Our target was a HicA family toxin from a type II toxin-antitoxin system of Methylobacterium. The site combined a helix rich in basic side chains with neighbouring strands and loops.

Here is the target: MAAVTPAAAIDRARALLVAEGFVEVGQGTRGESFYFSLPGAEGQLRVANHPRTPRQRLKHPEVVASLVVAEPLSEAALRGRLSATLRDFRARRGQPTMAIKPPRQL

And here is the antibody Fv we started from: VH: QVQLKQSGAELMKPGASVKISCKATGYTFTNSLTEWVKQRPGHGLEWIGEIAPSRGLSNYNEKFKGKATLTADTSSNTAYMQLSSLTSEDSAVYYCARVEFDDDDDDDDPGMDFWGQGTSVTVSS VL: DIQLTQSPASLSASVGETVTITCRASGNVGIAVAWYQQKQGKSPQLLVYNEGILADGVPSRFSGSGSGTQYSLKINSLQPEDFGNYYCQHNALLPHTFGGGTKLELK

Modelled complex:
């Protein structure tokens, strides 16, 4: 049950979200934040190693849930936090919309 | 050419309300935030609040809730700030400014890169 | 609220000197710090934001640095147009706050 680095935990969260039917639709310029949509649902879920600033939240209100991994986590802790984040996403999403931020290119 | 043009100076009586306009040109108004800043002589700069025009969402400095109301008209690319129940403490120069975000949903928090010329409000006794 | 303590409040210097202005935050503001210049009777202008990124058109003699709670603006080889007021601002939490300002005057 060893803790993994934030980057490794984020990579695992990204894989788990894809398994849950989410689609990665963007990532931050520094490769530290990742954005997911769920087809047929409004809003985005964010996974990152740092919290958003107030301006970032104001500019992008479509991000309704965020998983922040700023320290090493065990697999069990990661899954617990991801479950809580998924509950937030379901509770905060509005009506389905096609107005989703386009994926970043690499 | 990015420009924010503010409405002209206002001389107001105590208890009145004033509405300051900030017309944006040369950029996509709906992809940016419009910030509002107060400056009184000897008091430096105070942040009032900000508005995201595309969604009509705002953040306010708690100090200015109830005093300032931020709105935006996307058809005219104009942001507004209304100041209510004016007192002598409201005599100041008020600025609007732009914060533009990259489409990439960048992790950076950019600054206020373009400012209006300022609107002087003077509240007489 | 996070408060920014800016020092010095005023500074006299000659053209060609190098000066440093500091900004200390009462809590961690990370990379979300910006620096502004305001000349007498004019609007403020953005100089530096985030991890010391220069705004467009700002000369390379300006540089920003710092992290956590301690931030600095350095101006190498002062020019006549550099005299005026300087303000730091953080955007890490609401409300966004400014430092008290530094008046940079010609000696």
């Amino acid at each position: 049950m060893a803790a993994v680095t934030p980057a490794a935990a984020i990579d695992r969260a990204r894989a788990l979200l894809v398994a849950e039917g989410f689609v990665e639709v963007g990532q931050g310029t520094r490769g530290e934040s990742f954005y997911f949509s769920l087809p047929g649902a409004e809003g985005q879920l964010r996974v990152a190693n740092h919290p958003r600033t107030p301006r970032q939240r104001l500019k992008h209100p479509e991000v309704v849930a965020s998983l922040v991994v700023a320290e090493p986590l065990s697999e069990a802790a990661l899954r617990g936090r991801l479950s809580a984040t998924l509950r937030d996403f379901r509770a905060r999403r509005g009506q389905p919309t096609m107005a989703i931020k386009p994926p970043r290119q690499l | 050419q990015v420009q924010l043009k503010q409405s002209g100076a206002e001389l107001m009586k105590p208890g009145a309300s004033v509405k300051i306009s900030c017309k944006a040109t040369g950029y996509t108004f709906t992809n940016s935030l419009t910030e509002w800043v107060k400056q009184r002589p000897g008091h430096g700069l105070e942040w009032i609040g900000e508005i995201a025009p595309s969604r009509g969402l705002s953040n306010y400095n708690e100090k200015f809730k109830g005093k300032a109301t931020l709105t935006a008209d996307t058809s005219s690319n104009t942001a507004y700030m209304q100041l209510s129940s004016l007192t002598s403490e409201d005599s100041a120069v008020y600025y609007c400014a732009r914060v533009e975000f990259d489409d990439d949903d960048d992790d950076d928090d950019p600054g206020m890169d373009f400012w209006g010329q300022g609107t002087s409000v003077t509240v007489s006794s | 609220d996070i408060q920014l303590t800016q020092s010095p409040a005023s500074l006299s210097a000659s053209v060609g000197e190098t000066v440093t202005i500091t900004c200390r935050a009462s809590g961690n503001v990370g990379i979300a710090v910006a620096w502004y210049q305001q000349k007498q009777g004019k609007s403020p202008q953005l100089l530096v934001y985030n991890e010391g990124i220069l705004a467009d058109g700002v000369p390379s003699r300006f540089s920003g640095s710092g992290s956590g709670t301690q931030y600095s603006l350095k101006i190498n080889s002062l020019q006549p147009e550099d005299f005026g007021n300087y303000y730091c601002q953080h955007n890490a939490l609401l409300p966004h706050t400014f430092g008290g300002g530094t008046k940079l005057e010609l000696k």

Every structure was generated by a model, and every effect on binding was predicted from those structures rather than measured. Numbering ran sequentially along each chain. I'll mark antibody residues VH or VL, so any unmarked residue is the target's.

At the start, VH E35, VH E50 and VH D109 formed salt bridges with R55 on the helix. CDR-H2 lay against L58, and the long, acidic CDR-H3 reached toward the strands.

We began with VH D109N, and predicted affinity matched that of the starting design. The aspartate had hydrogen-bonded to T53 and paired with R55, whereas the asparagine only grazed T53 and Q56. Presumably the glutamates around R55 made this charge dispensable. The starting design remained the current lead.

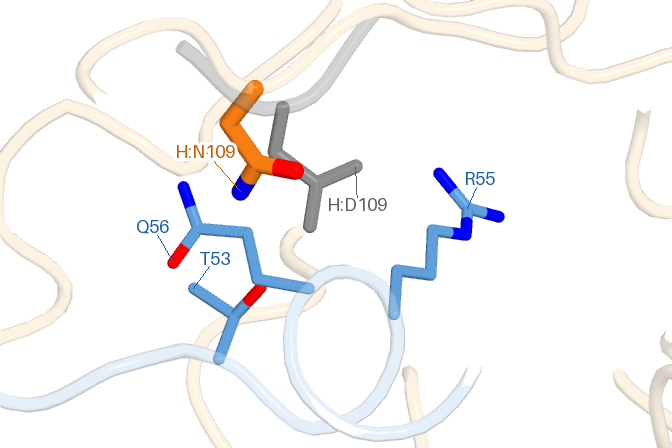
VH D109N is shown with T53, R55 and Q56, with the old side chain in gray, the new one in orange and target residues in blue. Throughout, dashed lines are the polar contacts of just the one model drawn; the discussion ignores those that don't recur across predictions.

Relative to the current lead, VH D106P strengthened the predicted association. The aspartate's backbone had hydrogen-bonded to Q56; the proline instead rested against Q27, G28 and Y35. Next door, VH D105 gained a hydrogen bond to the T29 backbone, while VH D107 escaped the like charge of E32 and engaged Y35 and R46. Proline restricts the backbone, so it may have settled the loop against the strands, outweighing losses such as the bridge from VH D108 to R30. It was carried forward.

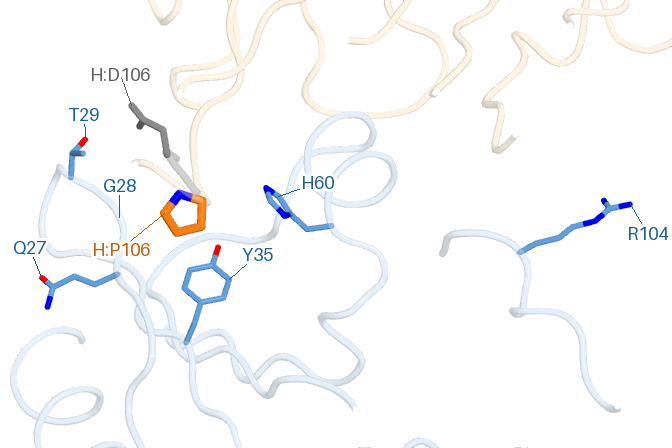
VH D106P is shown with Q27, G28, T29, Y35, H60 and R104.

The computed outcome of VH E100P for engaging the target was no change. Neither residue at this CDR-H3 position made a lasting contact, and a renewed bridge from VH D109 to R55 brought no evident benefit. This proline was not kept.

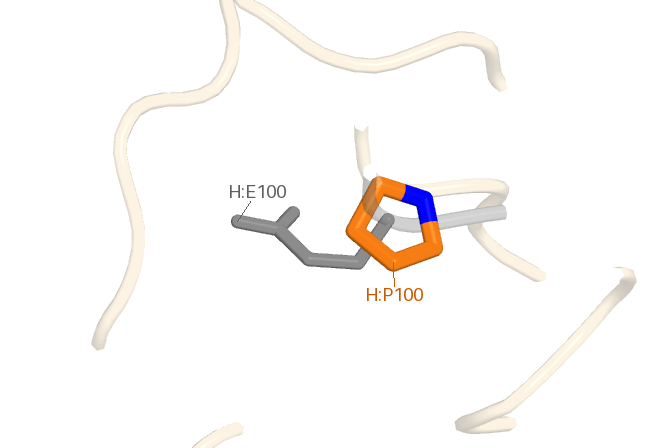
VH E100P is shown with no target residue near enough to draw.

The short version for VL H96Y: likely better binding in the model. The histidine in CDR-L3 had lain against P54 and R55. Tyrosine preserved that packing and added a hydrogen bond to the R55 backbone, plausibly through its longer reach, while VH E50 and VH L57 closed onto the helix. This mutant became the current lead.

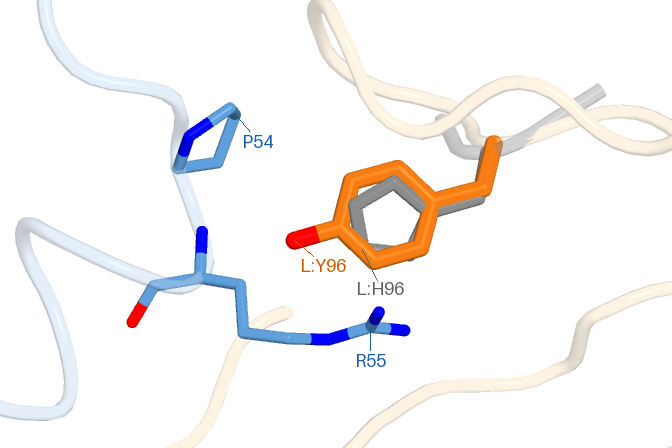
VL H96Y is shown with P54 and R55.

Next came VH P110G, and predicted affinity stayed level with the current lead. The proline's backbone had hydrogen-bonded to R55, which glycine scarcely reached. The backbone of VH D109 picked up a bond to R55, perhaps compensating. The proline stayed.

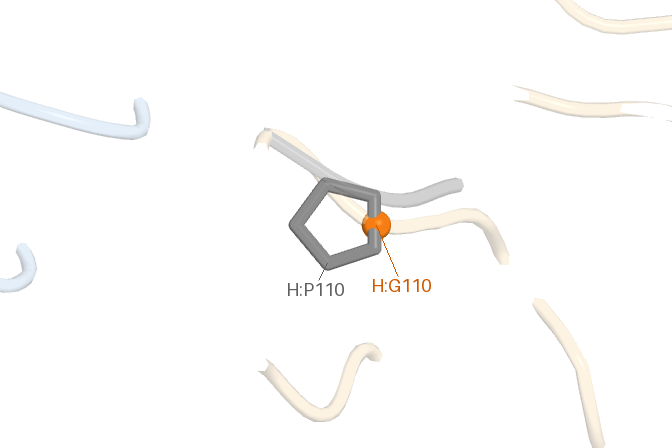
VH P110G is shown with no target residue near enough to draw.

Against the current lead, VH D107M greatly weakened the modelled association. Consider what that aspartate had been doing: hydrogen-bonding to S33, Y35 and H50, forming a salt bridge with R46, and holding Q56 through its backbone. Methionine merely brushed R30, and the pose shifted. A nonpolar side chain apparently could not sustain this polar network, and the mutant was dropped.

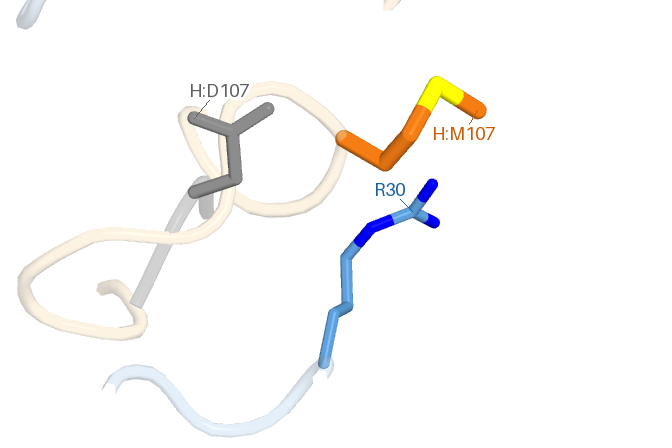
VH D107M is shown with R30, the old binder laid onto the new pose.

For VH N59G together with VH D107N, the predicted outcome was a large loss. In CDR-H2, VH N59 had bonded to the P54 backbone and leaned on L58; glycine hardly touched L58. The new VH N107 found no stable partner, and the antibody again moved. Losing the charge that faced R46 may have mattered, but we could not separate the two substitutions. Neither was kept.

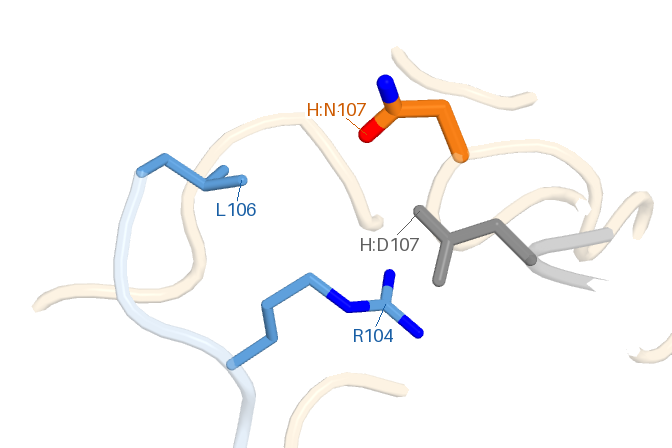
VH D107N is shown with R104 and L106, the old binder laid onto the new pose.

In brief, for VH E35W we could expect worse binding. Tryptophan at this CDR-H1 position lay against R55 where glutamate had formed a salt bridge. R55 also lost its bridge to VH E50 and its packing with VH F101 and VL Y96, although it gained contacts with VH D109. The bulky, neutral ring probably disturbed the arginine's pocket, and the glutamate stayed.

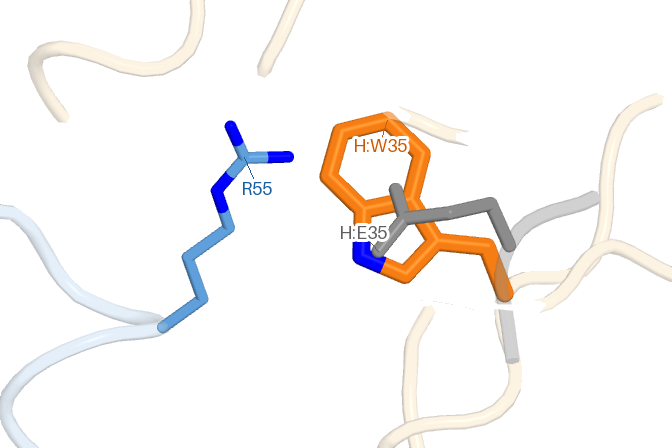
VH E35W is shown with R55.

With VH D107Y, predicted affinity fell far below the current lead's. Tyrosine kept the backbone bond to Q56, touched G26 and Y35, and hydrogen-bonded to Q44. But the aspartate's side-chain network was gone, the pose shifted, and VH P106 no longer rested on Q27 and Y35. The new contacts seemed a poor exchange for those of a compact acid, and the mutant was set aside.

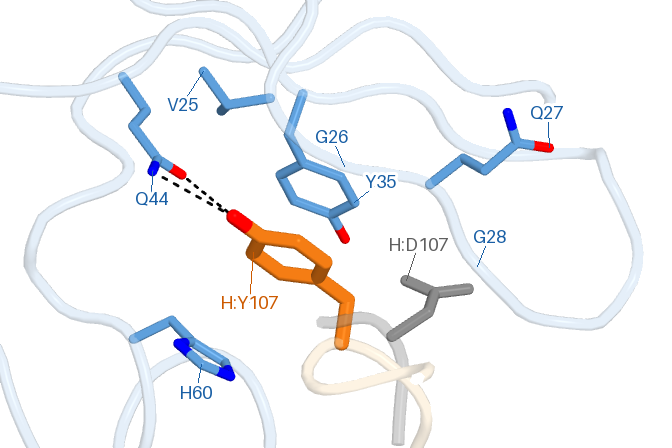
VH D107Y is shown with target residues including G26, Y35 and Q44.

Compared with the current lead, VL I31Y did not appreciably alter the computed association. Isoleucine and tyrosine both rested against R30, so the larger ring in CDR-L1 seemed to add little. The isoleucine remained.

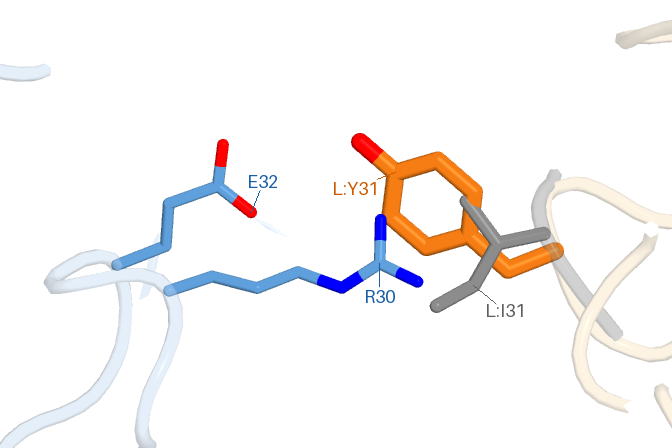
VL I31Y is shown with R30 and E32.

The modelled outcome of VH E35Q with VH V99L was a loss. Glutamine offered R55 a hydrogen bond in place of a salt bridge, leucine touched R55 as valine had, and VH P110 lost its backbone bond to that arginine. The missing charge would fit the tryptophan result too, though the larger leucine could have contributed. Both were discarded.

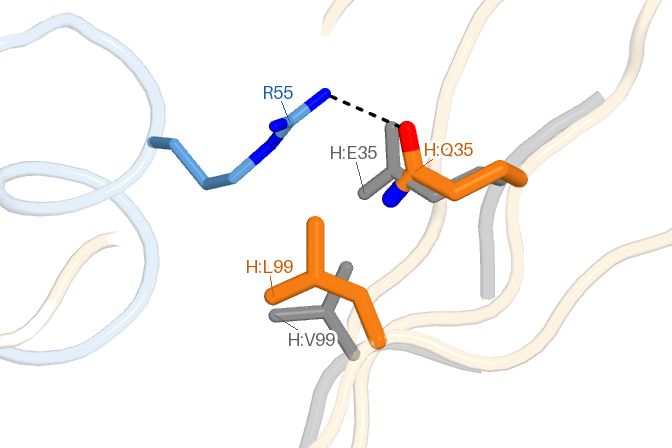
VH E35Q and VH V99L are shown with R55.

The short story for VH A52N with VH S58T: better binding was predicted. Alanine had simply sat against L58, while asparagine also hydrogen-bonded to its backbone. The threonine, like the serine before it, only skimmed L58. The new bond was the more obvious explanation, but neither substitution was tried alone. Both entered the current lead.

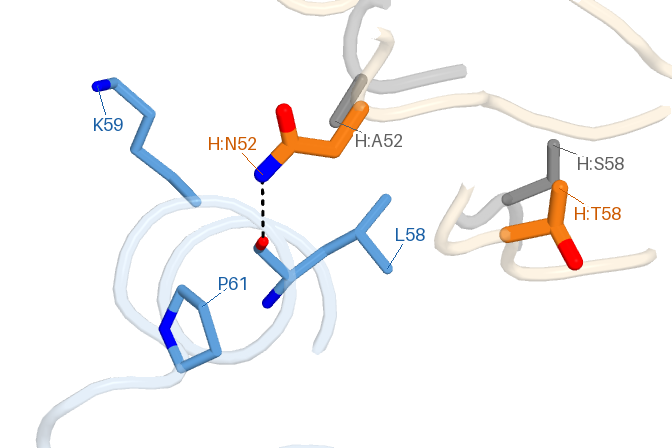
VH A52N and VH S58T are shown with L58, K59 and P61.

Then came VH D109L with VH P110G, and computed affinity matched the current lead's. Leucine gave up the hydrogen bond to T53 but still nestled against T53 and Q56. Its backbone also bonded to R55, possibly replacing the bond lost with the proline. The pair was not adopted.

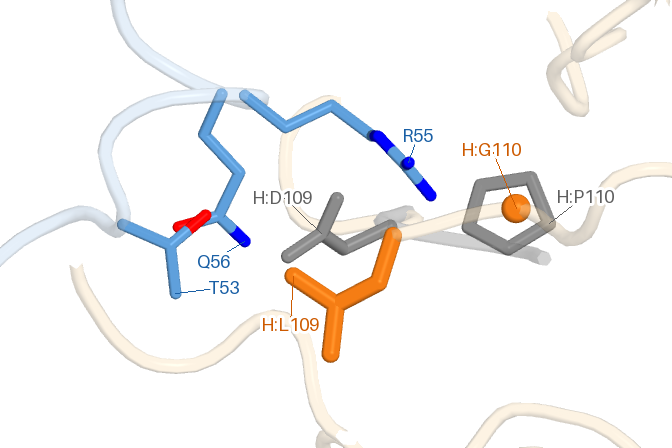
VH D109L and VH P110G are shown with T53, R55 and Q56.

Relative to the current lead, VH D105T weakened the predicted association. Aspartate had hydrogen-bonded to both the side chain and the backbone of T29. Threonine only rested against it, and VH P106 lost contact with Q27. The carboxylate was probably the better acceptor for this target loop, and it stayed.

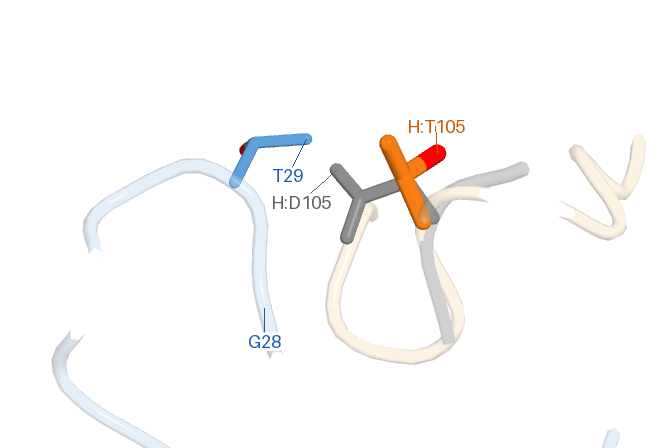
VH D105T is shown with G28 and T29.

For VL N91S, the prediction in short was likely no change. Asparagine and serine alike sat at the fringe of T53, P54 and R55, so there seemed little to gain or lose. The asparagine was retained.

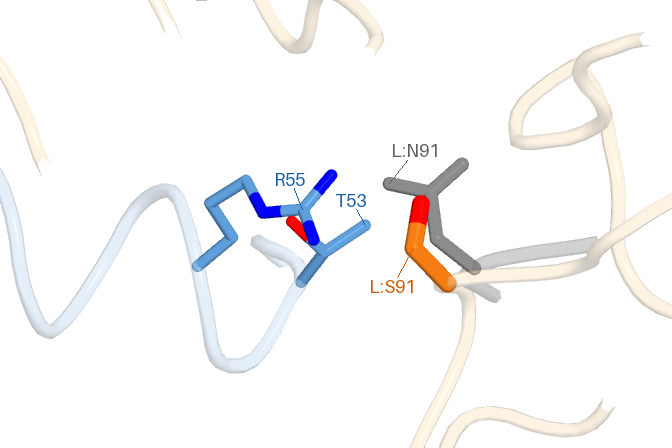
VL N91S is shown with T53 and R55.

The best design overall therefore carried VH A52N, VH S58T, VH D106P and VL H96Y. Its interface was modelled with confidence, and it was predicted to bind far better than the start.

Here is its sequence: VH: QVQLKQSGAELMKPGASVKISCKATGYTFTNSLTEWVKQRPGHGLEWIGEINPSRGLTNYNEKFKGKATLTADTSSNTAYMQLSSLTSEDSAVYYCARVEFDDDDPDDDPGMDFWGQGTSVTVSS VL: DIQLTQSPASLSASVGETVTITCRASGNVGIAVAWYQQKQGKSPQLLVYNEGILADGVPSRFSGSGSGTQYSLKINSLQPEDFGNYYCQHNALLPYTFGGGTKLELK

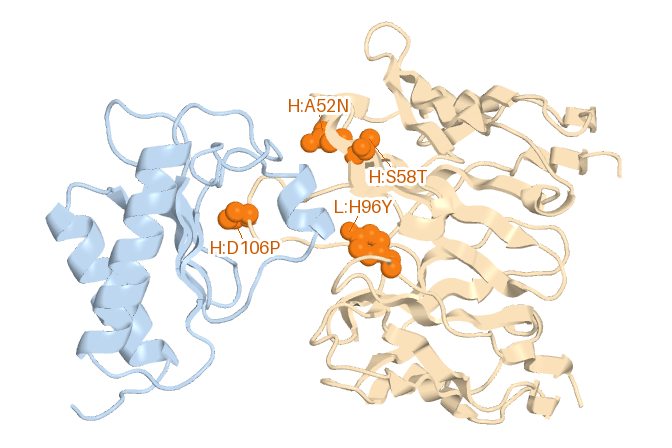
The whole final complex is shown with the target in pale blue, the binder in pale orange and the side chains that differ from the start as orange spheres.

So what did this target want? At the helix, the predictions favored an acidic pocket for R55, formed by VH E35 and VH E50 and lined by VH L33, VH V99 and VH F101. They also favored side chains that both packed against the helix and hydrogen-bonded to its backbone, as VL Y96 did, and VH N52 in the company of VH T58. Along the strands and adjoining loop, they favored aspartate at VH 105 for T29, proline at VH 106 against Q27 and Y35, and above all aspartate at VH 107 for S33, Y35 and R46.

VH 100, 109 and 110 and VL 31 and 91 tolerated the substitutions tried, without predicted gain. What the predictions warned against was trading the acids at VH 35, 105 or 107 for neutral side chains, whether bulky or polar.